The binder covers a patch of a 2'-5' RNA ligase family protein from Salinadaptatus halalkaliphilus, where a helix meets neighbouring loops and strands. Prolines and valines provide nonpolar surface, with positively charged arginines around them.

The target sequence is: MALEARESVHVECYVRSQLPGPVAERANTIVGRLRRLRDHDRLDSFRVVDWPPVHRHLEYSVSEPTRDELVRTFERWADRSEVTLEPAFRRRESLSSPLEGDELHGRLRVPVVALAVYDDVGPSETLCGVVPYTEPREQGQDRTVTVADWLAAVEPPELTGQVQVPKPTT

The starting design, a three-helix minibinder, is: MSDEEEEEELEDIFDFLIEILPGPERKKLLEIYEAYQKLPPEKKKEVREEIKEALYRILEKYENQ

Folding the sequences together gives this model.
Amino acid sequence: MALEARESVHVECYVRSQLPGPVAERANTIVGRLRRLRDHDRLDSFRVVDWPPVHRHLEYSVSEPTRDELVRTFERWADRSEVTLEPAFRRRESLSSPLEGDELHGRLRVPVVALAVYDDVGPSETLCGVVPYTEPREQGQDRTVTVADWLAAVEPPELTGQVQVPKPTT
Amino acid sequence: MSDEEEEEELEDIFDFLIEILPGPERKKLLEIYEAYQKLPPEKKKEVREEIKEALYRILEKYENQ
Repeated sequence: MALEARESVHVECYVRSQLPGPVAERANTIVGRLRRLRDHDRLDSFRVVDWPPVHRHLEYSVSEPTRDELVRTFERWADRSEVTLEPAFRRRESLSSPLEGDELHGRLRVPVVALAVYDDVGPSETLCGVVPYTEPREQGQDRTVTVADWLAAVEPPELTGQVQVPKPTT
Repeated sequence: MSDEEEEEELEDIFDFLIEILPGPERKKLLEIYEAYQKLPPEKKKEVREEIKEALYRILEKYENQ
């Protein structure tokens, strides 16, 4: 992996609200794994946030993205990285102005858990990755990198074992 | 729980499994999802609980790996 320009790693963990109990428990496990990565200096910071709302409400800041605006940013990253966000992100029939509520069935579906990975914590953060994503293959089946796959790739072997991590001084 | 809330719960479980399962199992799950989506509403209501229970068993099985 070429990390020539990366100085720090920040992760935004997007989680859907109001999940069924067993699904929520799995999402919490993912958050726990992110916390351990930060504690072992494999990432500098992370935060857990709800997916943005589908529509702006009067009380929302105009500067905050809607769900579609955020996902379009992720899709631009996917396009330039020659990957796709399907099937974890799914667009169906286009309904340009649905009423509020449960119109997601015929529109954009987002993952229960997604990671947006940023480089540089300064004023201009660079989106370096979105998980899950799918690498298209000209031959054979496409390969999806799941959140679990990404975590396993970033975790050192000692995090899966009995390693005690000392606090770094620098 | 309303029909819409039960449908959303099922959709949440499908979405989660689609995003975590390996390729061959995910492909099969997507085929099941598409078949379910094509069902008439009355048939969806009839099979929803059984499908939900099957999906939770898949989730439990995956955790034991």

Every structure and outcome here comes from computation, and no affinity has been measured. Each candidate is compared with the parent sequence, the best design up to that point. Edits always refer to the binder.

## Positions 11 and 16

What happens when the first helix takes E11R and F16L? The candidate ranks lower. R11 puts a positive charge beside target R109, while the smaller L16 still meets target V23 and R26 but no longer reaches V112. Either repulsion or lost nonpolar contact could be responsible.

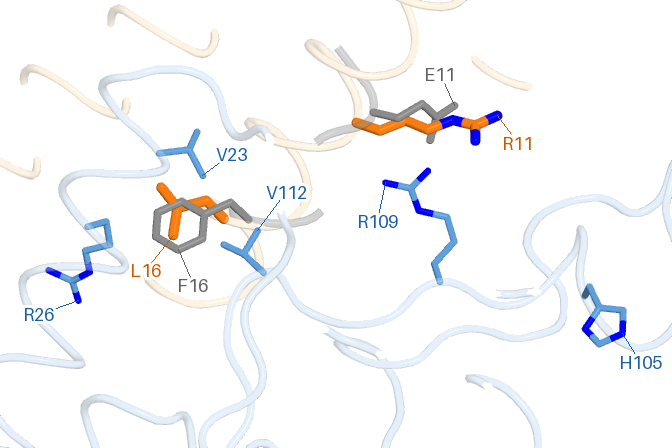
F16L and E11R near target V23, R26, R109 and V112, with old side chains gray, new ones orange and target residues blue. Dashes in these pictures mark polar contacts in a single prediction; a bond that most other predictions lack is treated as absent in the text.

## Positions 16 and 19

How do F16Y and E19Q fare? They are expected to enhance affinity, and both enter the parent sequence. Y16 keeps the ring's contacts with target V23, R26 and V112. Q19 still hydrogen-bonds to the target backbone at V112 and V113, though it no longer nestles against V112. Binder L59 gains a backbone hydrogen bond to target R26, while binder E8 loses its salt bridge to R109. These trades do not single out a cause.

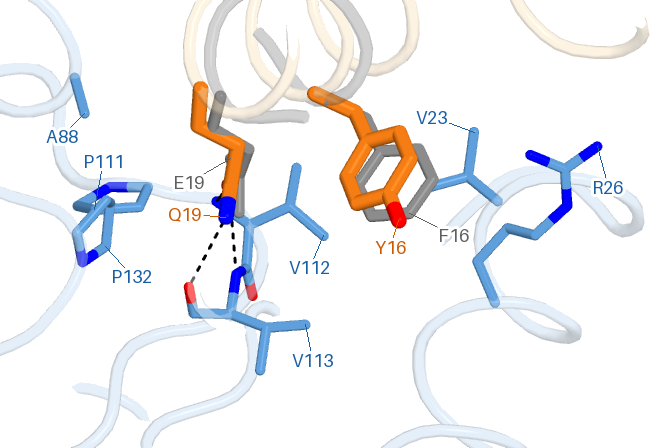
E19Q and F16Y with target V23, R26, P111, V112 and V113.

## Positions 15 and 19

And D15Q with Q19F? The pair is predicted to be very harmful. D15's salt bridges with target R16, R90 and R109 give way to neutral hydrogen bonds. F19 finds nonpolar contacts, including target V23 and I30, but its ring cannot replace glutamine's hydrogen bonds. The binder adopts a different pose, suggesting that these polar contacts help position it.

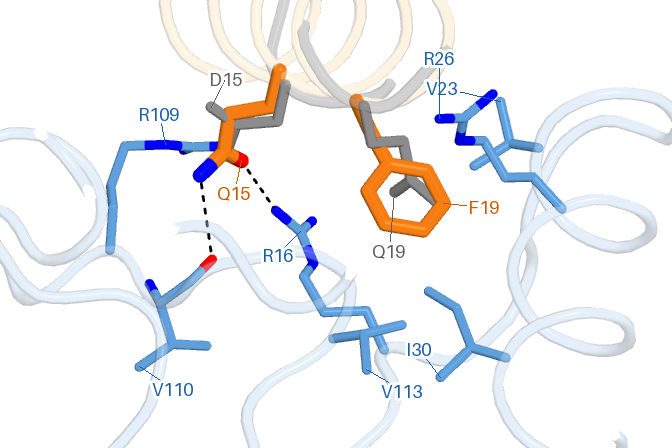
Q19F and D15Q near target R16, V23, I30 and R109, with the old binder laid onto the new pose.

## Positions 26 and 59

What follows from R26E in the second helix and L59Y in the third? The candidate ranks far lower. Binder E26 preserves the arginine's contacts with target P87 and T144, but Y59 loses leucine's hold on target R26. The pose shifts, and the first helix loses contact with target L19 and P20. Neither edit can be blamed separately.

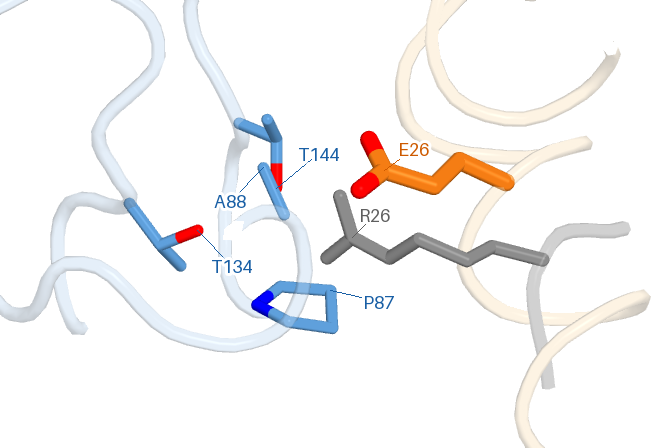
Binder R26E beside target P87 and T144.

## Positions 16, 23 and 63

Where do Y16M, G23A and E63D lead? They are expected to reduce affinity sharply. M16 keeps tyrosine's partners and adds target A27, A23 remains peripheral, and D63 retains the salt bridge to target R26. However, binder I18 leaves target P87, and Q19 loses P111 and its hydrogen bond to V112. Perhaps flexible methionine supports its neighbours less well than a ring.

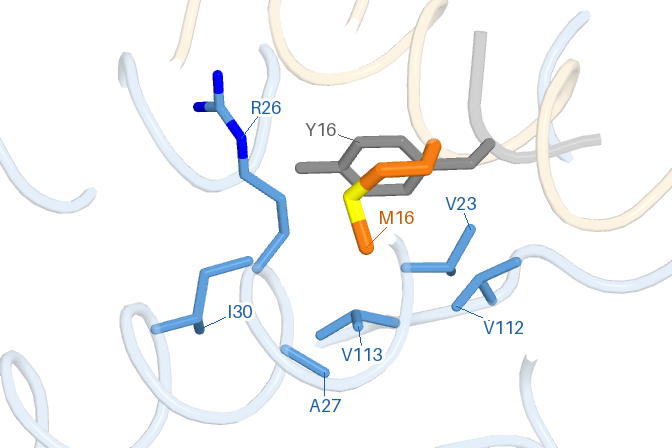
Y16M among target V23, R26, A27 and V112.

## Positions 11 and 12

What do E11K and D12Q do? This candidate ranks far lower. Lysine replaces a salt bridge to target R109 with like charges side by side, echoing E11R. Q12 trades aspartate's salt bridge to target R16 for a hydrogen bond and loses L19. Repulsion at position 11 is a plausible contributor.

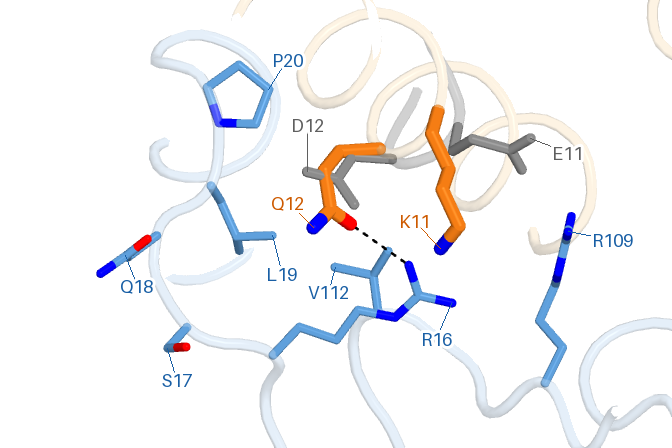
D12Q and E11K near target R16, L19, P20 and R109.

## Positions 16 and 63

How does the binder respond to Y16R and E63R? A large drop in affinity is predicted. Binder R16 gives up target V23 and V112 and lies against the similarly charged target R26. R63 loses the glutamate's salt bridge to that same arginine, and the pose shifts. Burying a charge where a ring covered valines is probably costly.

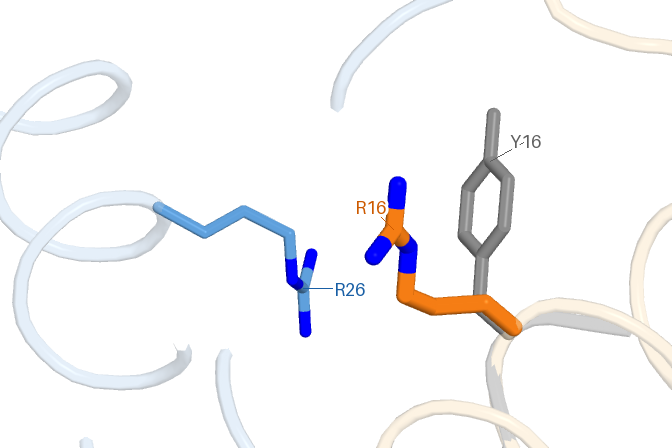
Y16R beside target R26, with the old binder laid onto the new pose.

## Positions 12 and 19

What about D12I and Q19E? Together they are predicted to be harmless, and the parent sequence stays. I12 keeps target P20 but loses L19 and the salt bridge to R16. Binder E8 now pairs with target R16 and R109, possibly compensating. E19 makes the same backbone hydrogen bonds as glutamine, so either side chain appears to suit that site.

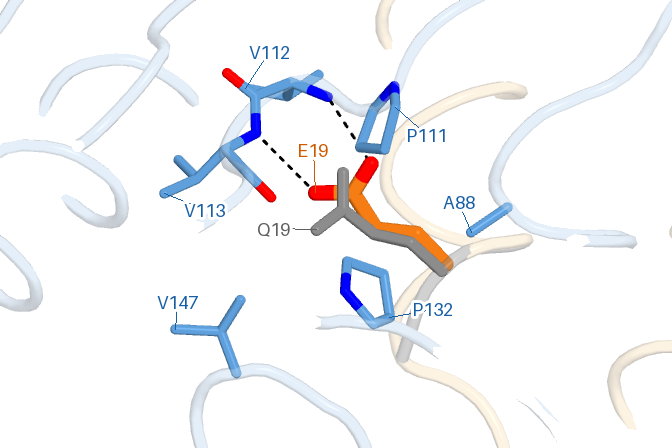
Q19E with target A88, P111, V112 and V113.

## Positions 24, 59 and 64

What comes of P24Q, L59W and N64W? The candidate ranks lower. Q24 only grazes target Q141, where proline rested, and W64 finds no lasting partner. W59 adds target V23 but loses the backbone hydrogen bond to R26. A larger side chain evidently does not guarantee a better fit.

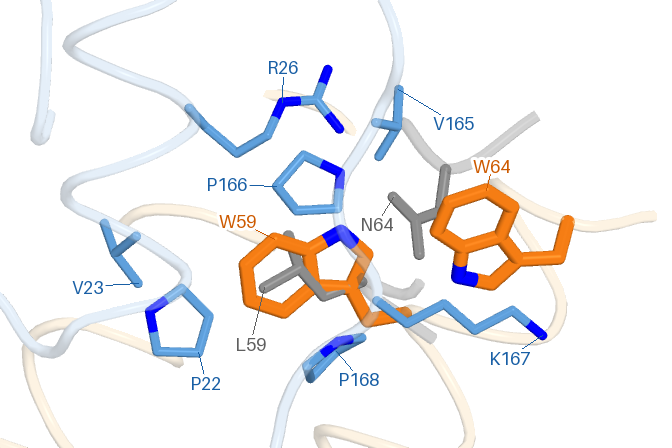
L59W and N64W, with target P22, V23, R26 and V165 to P168.

## Positions 12 and 13

How do D12N and I13M compare with the parent sequence? They are predicted to be very harmful. N12 exchanges the salt bridge for hydrogen bonds to target R16 and the Q18 backbone, and M13 settles against target P20. Binder L59 loses its hydrogen bond to target R26. D12I with Q19E tolerated similar losses, so the contacts leave this large drop unexplained.

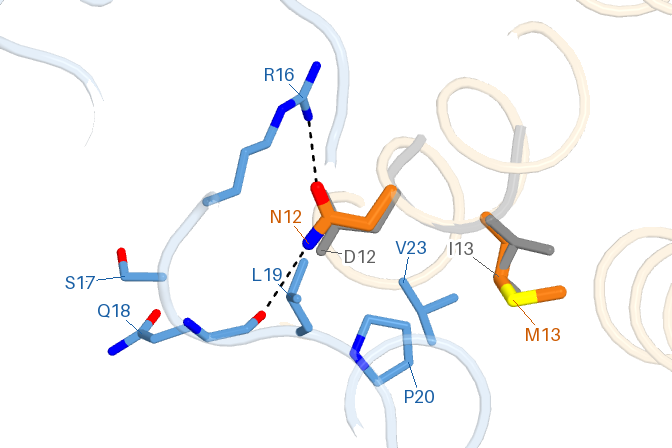
D12N and I13M near target R16, Q18 and P20.

## Positions 12 and 24

What is the effect of D12T and P24K? The candidate ranks higher and becomes the parent sequence. T12 gives up the salt bridge and target L19, but hydrogen-bonds to R16 and stays against P20. As with I12, binder E8 pairs with target R16 and R109. K24 has less contact with target Q141 than proline had. Threonine's hydroxyl and methyl may suit this mixed site, although its share of the gain is unknown.

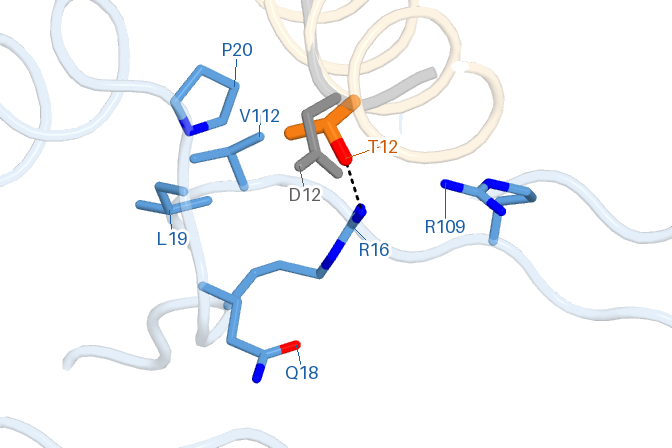
D12T with target R16, L19, P20 and R109.

## Positions 9 and 59

And E9N with L59F? They are expected to reduce affinity. N9 lies against target P20 as glutamate did, though without the negative charge. F59 adds target V23 but, like tyrosine and tryptophan, loses the backbone hydrogen bond to R26. Bulky rings may hold this helix out of place.

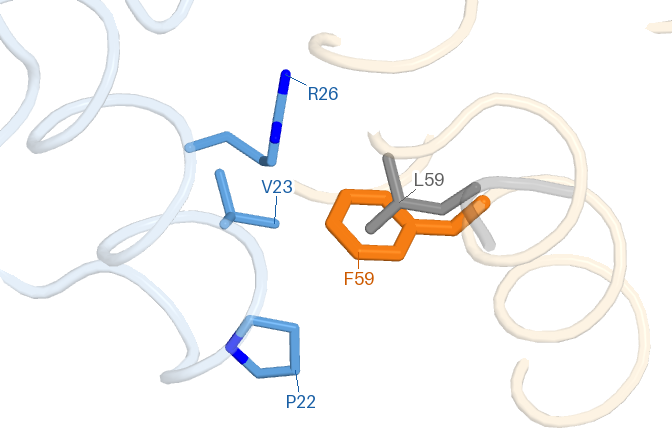
L59F against target P22, V23 and R26.

## Positions 34, 60 and 63

What do E34D, E60W and E63K bring? They are predicted to be helpful, and all pass into the parent sequence. Position 34 stays clear of the target. W60 gains contact with target P22, while K63 largely withdraws from target R26. The binder's terminal Q65 now rests against target T146 and hydrogen-bonds to it. Either new contact might contribute.

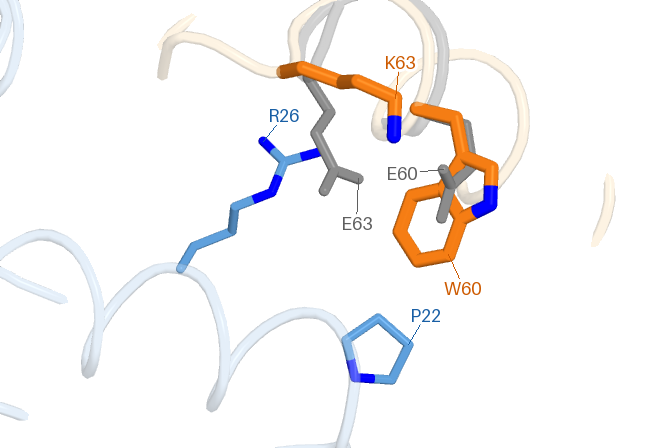
E60W and E63K near target P22 and R26.

## Positions 8 and 65

Where do E8D and Q65F leave the design? It ranks lower. The shorter D8 loses glutamate's salt bridges to target R16 and R109. F65 abandons target T146 and merely brushes R26. Both edits remove polar contacts, so this candidate cannot separate their costs.

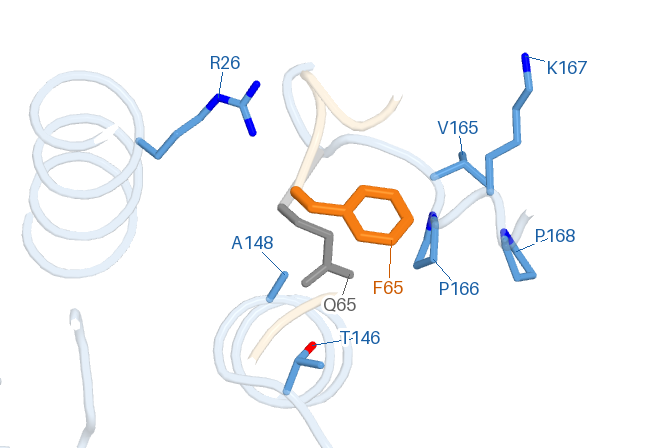
Q65F with target R26, T146 and A148.

## Positions 40 and 60

What changes with P40S and W60E? The candidate ranks about level, and neither edit is kept. Position 40 lies in a loop away from the target. E60 gives up tryptophan's contact with target P22, which suggests that this contact contributed little to the earlier gain.

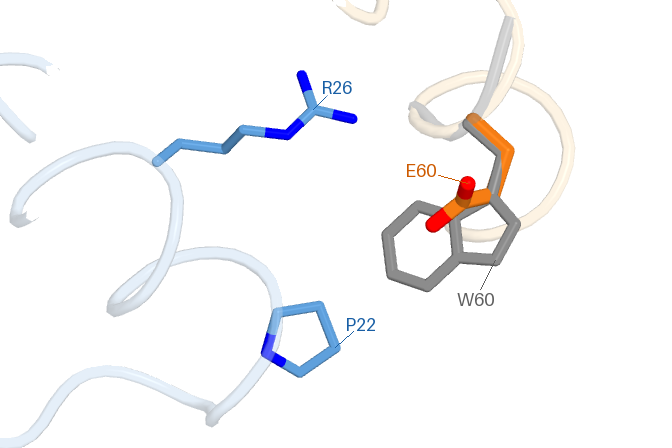
W60E near target P22 and R26.

## Positions 8, 60 and 61

How do E8K, W60E and K61E fare? They are predicted to be harmless, leaving the parent sequence in place. K8 loses the salt bridges to target R16 and R109, and binder T12 loses its hydrogen bond to R16, though D15 moves against that arginine. E60 again leaves target P22, and position 61 stays clear. E8 thus looks dispensable here, which points toward Q65F as the cause of the earlier loss.

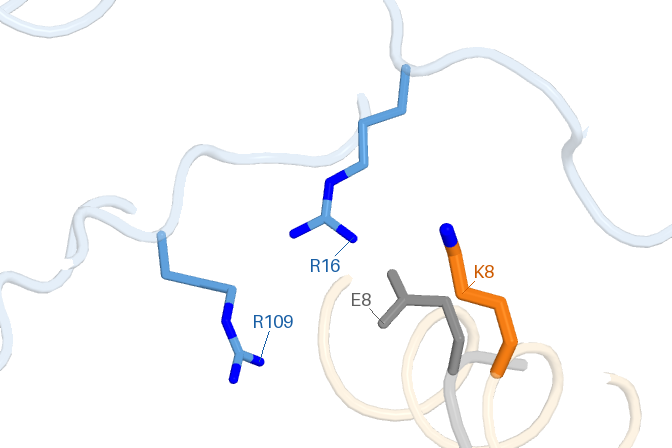
E8K beside target R16 and R109.

## The design and its target

The best design carries D12T, F16Y, E19Q, P24K, E34D, E60W and E63K. It ranks far higher than the start, and its interface is predicted with confidence.

Its sequence is: MSDEEEEEELETIFDYLIQILPGKERKKLLEIYDAYQKLPPEKKKEVREEIKEALYRILWKYKNQ

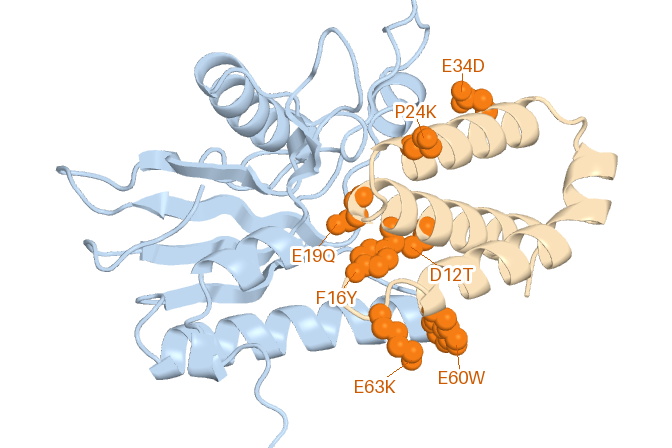
The final complex, with the target pale blue, the binder pale orange and side chains that differ from the start as orange spheres.

What does this target want? Edits always came in groups, so each preference is an inference. The predictions favor a first helix with aspartate at 15 among target R16, R90 and R109, an aromatic ring at 16 over V23 and V112, and glutamine or glutamate at 19 to bond with the backbone of V112 and V113. At 12, beside target P20, threonine, isoleucine and aspartate appear in better designs than asparagine or glutamine.

Binder I18, R26 and L30 cover target P87, while Y56 and L59 cover P22. The predictions favor keeping leucine at 59 and a hydrogen-bonding glutamine at 65 for target T146, whereas positions 8 and 60 look tolerant. They disfavor positive charge at 11 or 16, and aromatic rings at 19, 59 or 65.